# Shaping a minibinder for an Anaerococcus PqqD family protein

A tyrosine, set in a helix with lysines, an arginine and leucines, marked the binding site on the target, a PqqD family protein from Anaerococcus. The binder was a 69-residue miniprotein with four helices.

Target sequence: MNFEIDQIPVRNTESYFDEEKKIYVLKMYHKGLNHKLAQKFFKKPKYSNIKLDELGSLVWKNINGTNTIEDIAKIIDEKYGQAADPLYKRLFKYLILLEKNKFIVIKKD

Starting binder sequence: MSEEKMSAIDYLLLHGWASSAYDYDEVKKNGGSKAVKRFLRERLEKVIKNFEDEEEAEELKEEMDKLLN

Predicted complex (target, then binder):
Amino acid sequence: MNFEIDQIPVRNTESYFDEEKKIYVLKMYHKGLNHKLAQKFFKKPKYSNIKLDELGSLVWKNINGTNTIEDIAKIIDEKYGQAADPLYKRLFKYLILLEKNKFIVIKKD
Amino acid sequence: MSEEKMSAIDYLLLHGWASSAYDYDEVKKNGGSKAVKRFLRERLEKVIKNFEDEEEAEELKEEMDKLLN
């Protein structure tokens, strides 16, 4: 656990909002899968779409470069309450996963 | 150097919300190898149902099969 609640996450990948499903979709460029094979045979873009669920989408929506982790936690708590428990542990683990894979960075200063 | 390559497990967990990464960690702490494999197989099935690219889904299945066997 390397985050503090006063830190500010910033998005570091392309995303869009899927109006039909009401979720955010993140673009992941292929480095961790067999992208050489996919690129060779299919001539497709070197990315895949990562479809978040409702709670993950709320987190992503509120990663805006100004909210602290505590701000994001309060927004989730207000909407989901006990359904998000244990809120801070879940949120930190998700943010760690996002940062590990370069989808977010922590704002300097 | 391995930092540049996303693991198949991380890829799978990224499709989840905040509880998916936490739940995986809890299963690892509290469960044995069979419980971890069951968790990952169930998660894989949920994720690939929503794939638009059938060949990407097959690639993920292959990578996860290597890990889960």

All structures and binding outcomes here were predictions, with no laboratory measurement behind them. Each trial altered the working design, meaning the best binder up to that point, and was compared with it. Substitutions always refer to the binder.

## The central loop and its flanking helices

Trial 1 made W17P, which seemed to leave predicted affinity higher. W17, in the loop after helix 1, had offered a backbone hydrogen bond to target D53, whereas proline only grazed that residue. Binder A21 gained contact with target L97, and binder D23 lost its salt bridge to target R90. Proline restricts the backbone and may have settled the loop, since its own contacts did not explain the gain. W17P was carried forward.

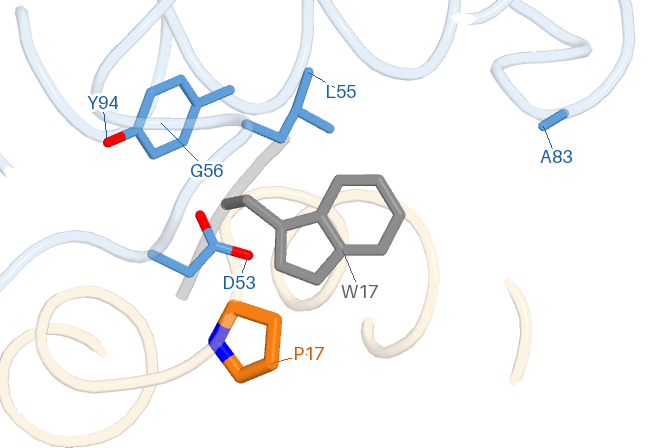
W17P near target D53, L55 and Y94, with the old side chain in gray, the new one in orange and target residues in blue. Each close-up shows one of several predicted models, with close polar atoms joined by dashes; the description keeps to bonds found in a majority of the models.

In trial 2, the K5R variant was predicted to bind about as well as the working design. This helix 1 side chain stayed positive and traded contact with target G32 for contact with N34, apparently an even exchange. K5 was retained.

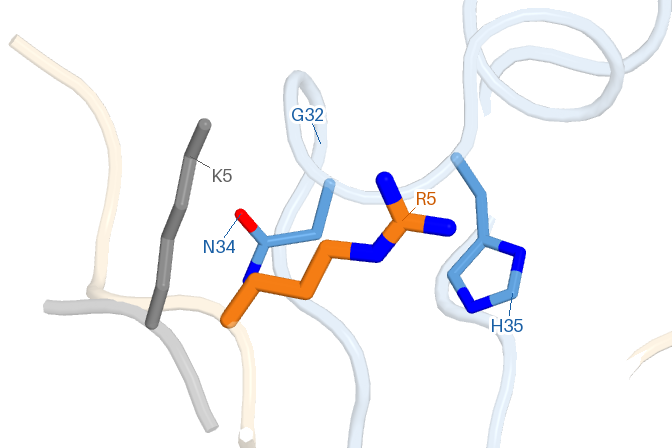
K5R beside target G32, N34 and H35.

Trial 3 combined D10S, E52L and E59Q, which rendered the binder far less potent in the prediction. No reliable binding arrangement emerged. In helix 1, D10 had lain against target L97, formed a salt bridge with K100 and hydrogen-bonded to N101. Binder loop residue E52 had paired with target K51, while E59 in helix 4 had only brushed target L33 and N34. Removing the acids that faced lysines was a plausible cause, though the substitutions could not be separated. All were discarded.

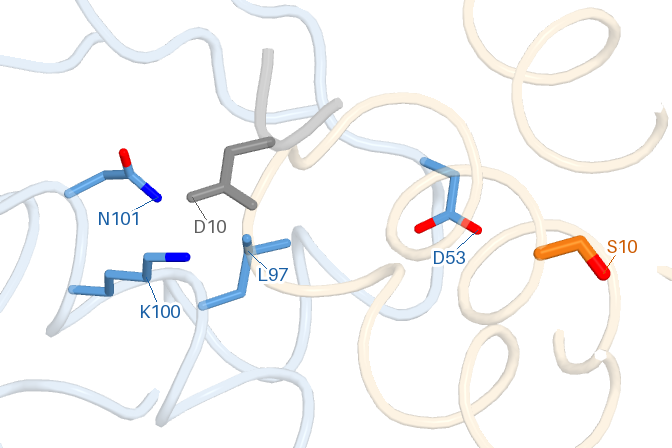
D10S, with the variant laid onto the earlier design's pose, near target L97, K100 and N101.

With L13M, Y22K and D25E in trial 4, binding was expected to decrease sharply. The complex again could not be modelled with confidence. L13 in helix 1 had scarcely reached target L97. In helix 2, Y22 had rested against target P86, K89, R90 and K93, and D25 had paired with that same K93. A ring can lie along the carbon stems of basic side chains, whereas lysine brings a repelling charge, so Y22K was the main suspect. The set was dropped.

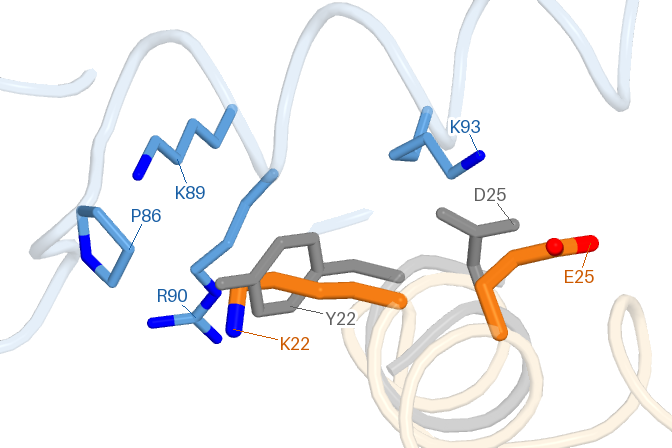
Y22K and D25E beside target P86, K89, R90 and K93.

For trial 5, A18N, the predicted call was no difference. Like alanine, asparagine at this loop position made a backbone hydrogen bond to target D53 and touched L55 and Y94. It also reached target G56, to no evident benefit, and was not adopted.

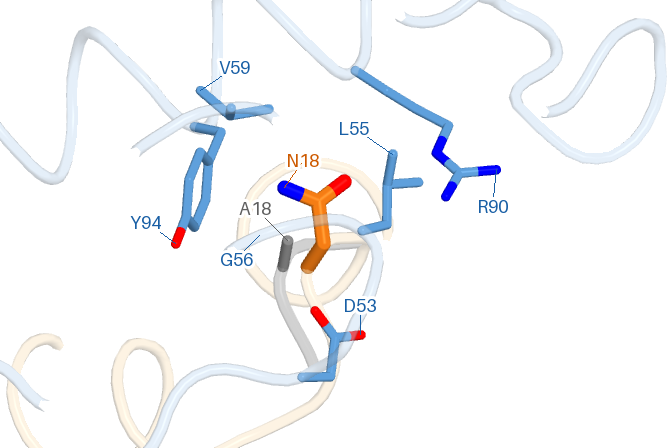
A18N among target D53, L55, G56 and Y94.

## The faces of helices 1 and 4

In trial 6, A8L, A18S and E59A together appeared to raise predicted affinity. A8 in helix 1 had lacked a steady partner, but leucine reached target N34 and L37. S18 kept the backbone bond to target D53 and contact with Y94, lost L55, and added a side-chain hydrogen bond to D53. In helix 4, A59 settled against target K40 and F41, where a small nonpolar group could plausibly fit closely. Binder K5 and M6 also gained hydrogen bonds to the target backbone at K31, G32 and N34. No single substitution could be credited, and all three entered the working design.

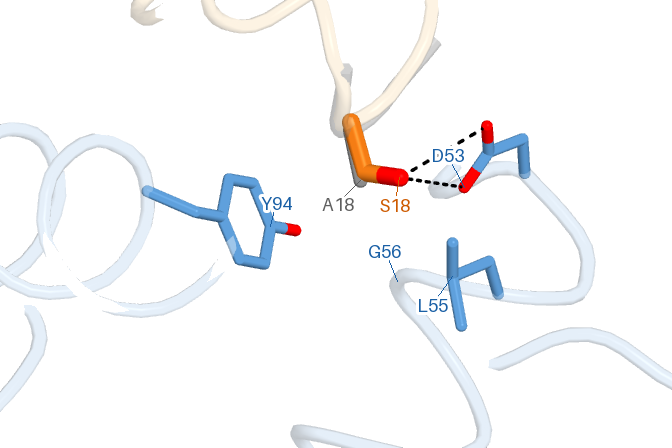
A18S beside target D53, L55, G56 and Y94.

The trial 7 variant, carrying Y11D, E52G and E56F, was predicted to bind far less avidly. Y11 in helix 1 had covered target M28, L33 and L37, a nonpolar patch ill suited to aspartate, which made only glancing contacts. G52 gave up the salt bridge to target K51. In helix 4, F56 still touched target F41 but lost glutamate's hydrogen bond to S48. The binder also shifted on the target, and its K5 and M6 lost contacts. None of the substitutions was kept.

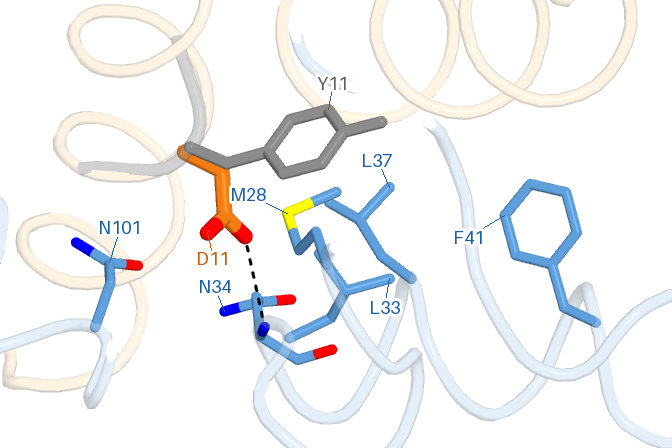
Y11D near target M28, L33, N34 and L37.

Trial 8 introduced D10E, D25N and E55N, which made the binder less potent in the model. E10 preserved the salt bridge to target K100 and the hydrogen bond to N101, though both it and binder L14 stopped nestling against N101. N25 and N55, the latter in helix 4, still touched target K93 and K44 respectively, but being neutral they lost their salt bridges. Weaker charge pairing or a looser fit could have been responsible. The working design stood.

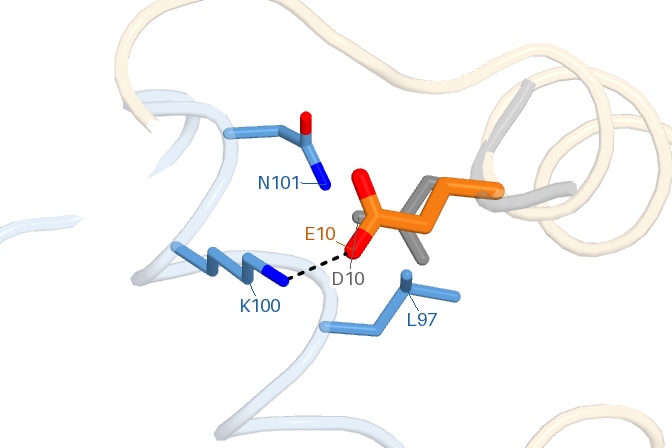
D10E beside target L97, K100 and N101.

Once Y11H, E52R and A59V were made in trial 9, binding was expected to decrease. H11 retained tyrosine's partners, target M28, L33 and L37, and V59 retained alanine's, K40 and F41. R52, however, replaced a salt bridge with a positive charge close to target K21 and K51. Binder E4 gained contact with target N34, while binder K5 and M6 lost contacts. Repulsion was the most obvious explanation, although the smaller, more polar ring at position 11 may have contributed. The variant was set aside.

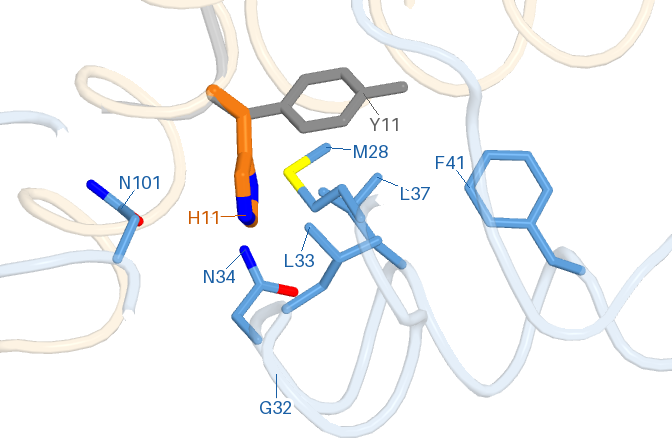
Y11H beside target M28, L33 and L37.

For trial 10, with D10Y, P17Y and Y22D, the predicted call was much worse. No dependable complex was obtained, so new contacts could not be read. The substitutions removed the acid that paired with target K100, the loop proline near target D53, and the ring lying across target P86, K89, R90 and K93. Any of these losses might have mattered, and none was carried forward.

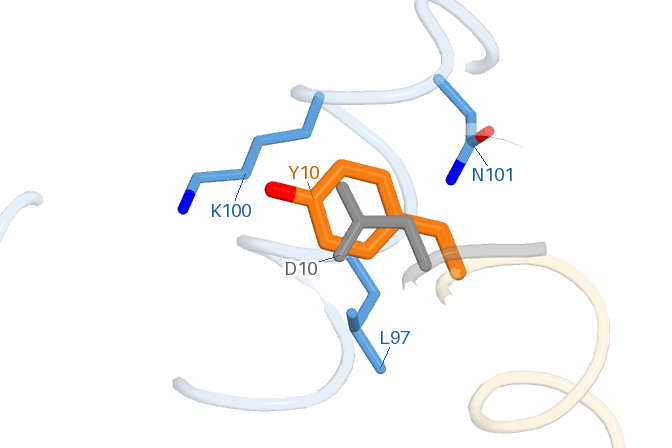
D10Y near target L97, K100 and N101.

In trial 11, H15I, E55Y and E63R seemed to leave predicted affinity far lower. I15 in helix 1 touched target I50 as histidine had. In helix 4, E55 had paired with target K44, and E63 had paired with K40 while lying against K36 and L37. Neither replacement held a steady contact. Helix 1 gained some contacts through Y11 and L13 and lost others through K5 and M6. The result suggested that this lysine-rich target surface preferred acids opposite it. The set was rejected.

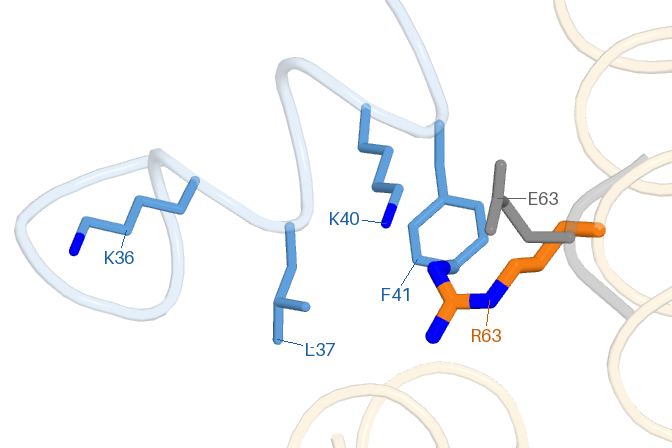
E63R near target K36, L37, K40 and F41.

## Contacts around the rim

The trial 12 variant, with L8S, Y22F and E62K, was expected to bind about as well as the working design. S8 exchanged leucine's contacts with target N34 and L37 for a hydrogen bond to N34. F22 kept all of tyrosine's partners, implying that the hydroxyl was dispensable. In helix 4, K62 turned a salt bridge with target K40 into a meeting of like charges. Either that pairing mattered little or the other changes offset its loss. The working design was unchanged.

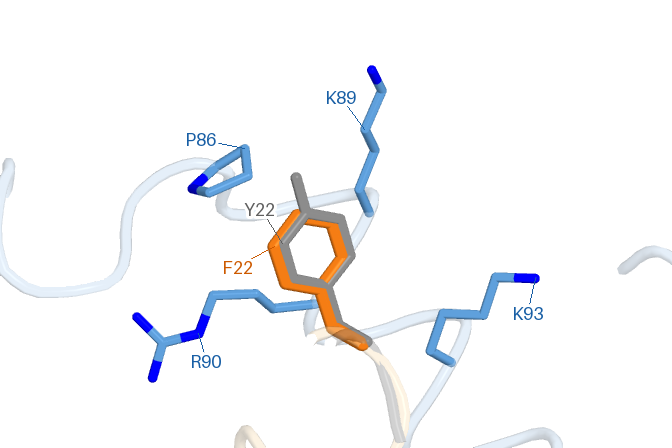
Y22F against target P86, K89, R90 and K93.

Trial 13 paired M6E with E52D, which rendered the binder more potent in the prediction. M6 in helix 1 had touched target M28, N101 and F103 and made backbone hydrogen bonds with G32 and N34. Glutamate relinquished these for a salt bridge to target K100, while D52 preserved the bridge to K51. Binder L14 moved from target I50 to M28, binder E4 gained a backbone hydrogen bond to target N34, and binder K5 lost its contacts. The new charge pair and the rearrangement may have helped, but neither substitution was tested alone. Both were carried forward.

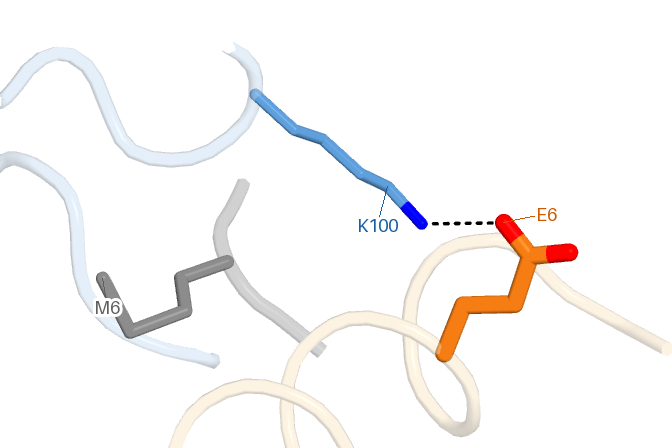
M6E and target K100, with the old binder laid onto the new pose.

## The nonpolar patches and helix 2

With L14K and A59E in trial 14, binding was expected to fall steeply. The variant yielded no trustworthy docked structure. L14 in helix 1 had sat among target M28, L97, N101 and F103, a largely greasy pocket where burying a charge would be costly. A59 had fitted against target K40 and F41. Since earlier designs had docked with E59, L14K was the likelier cause. Both were discarded.

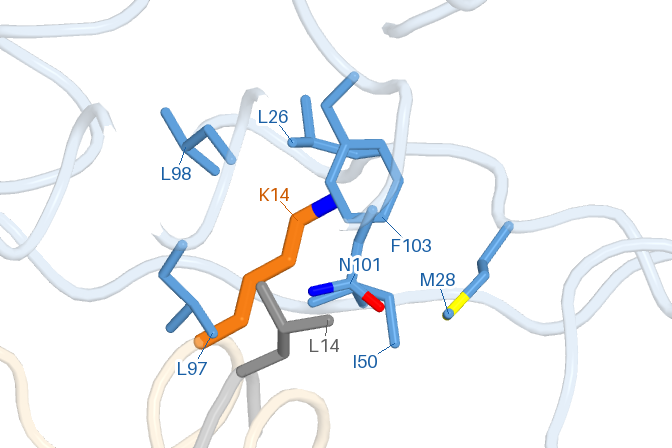
L14K, with the variant laid onto the earlier design's pose, near target M28, L97, N101 and F103.

For trial 15, with S7A, D25E and I48L, the predicted call was no difference. A7 in helix 1 lost serine's hydrogen bond to target N34 and only skimmed L37. E25 still touched target K93 but without the salt bridge, and position 48 in helix 3 had no steady target contact before or after. A few other contacts shifted or lapsed. The lost polar interactions appeared nonessential, and the substitutions were not adopted.

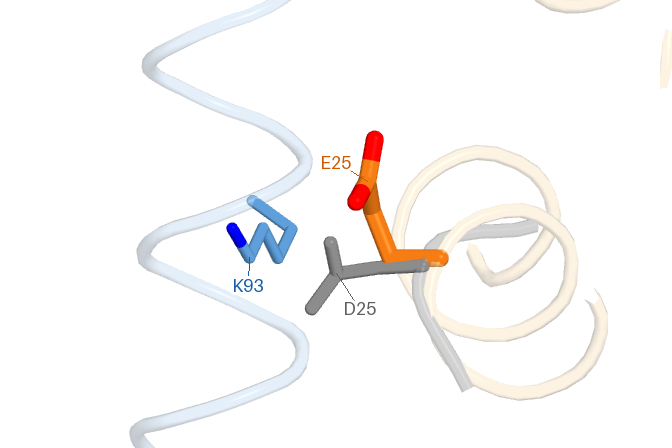
D25E beside target K93.

In trial 16, D23Y seemed to leave predicted affinity where it was. D23 in helix 2 had no steady partner, and tyrosine merely brushed target D85 and R90, probably too lightly to matter. D23 was retained.

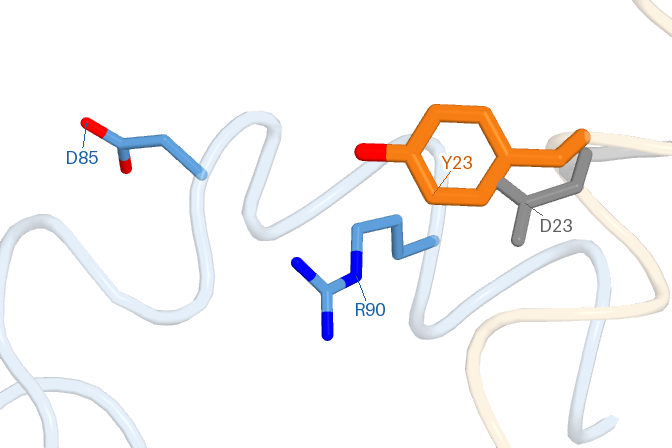
D23Y near target D85 and R90.

## What the target favored

The best design overall came from trial 13 and carried M6E, A8L, W17P, A18S, E52D and E59A. It was predicted to bind far better than the starting design, with a confidently modelled interface.

Final binder sequence: MSEEKESLIDYLLLHGPSSSAYDYDEVKKNGGSKAVKRFLRERLEKVIKNFDDEEEAEALKEEMDKLLN

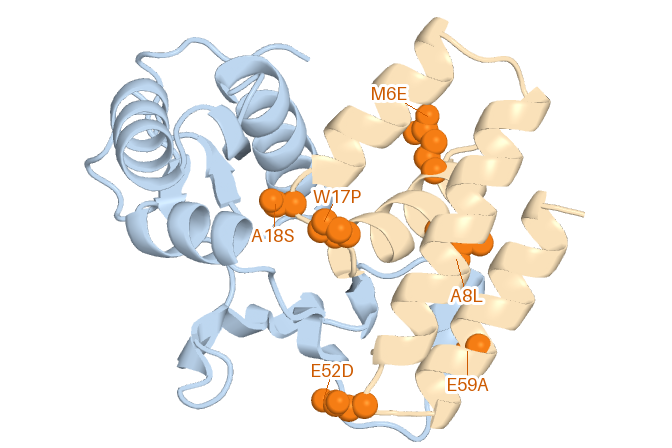
The final complex, with the target in pale blue, the binder in pale orange and side chains that differ from the start as orange spheres.

The predictions favored a nonpolar center, with binder L14 against target M28, L97 and F103, and binder Y11 over target M28, L33, L37 and F41. They favored an aromatic ring at position 22, either tyrosine or phenylalanine, along target P86, K89, R90 and K93. Proline suited loop position 17, the only place where a lone substitution improved predicted binding. The best design also had serine at 18, bonded to target D53, and a small alanine at 59, against target F41.

Around that center, the predictions favored acids facing the target's lysines: binder positions 6 and 10 toward K100, 52 toward K51, 55 toward K44 and 63 toward K40. Positions 5, 7, 8, 23, 25 and 62 appeared more forgiving. The changes to avoid were charges at 11, 14 or 22 and loss of the acids at 10, 52, 55 or 63, although each of those warnings rested on substitutions made in combination.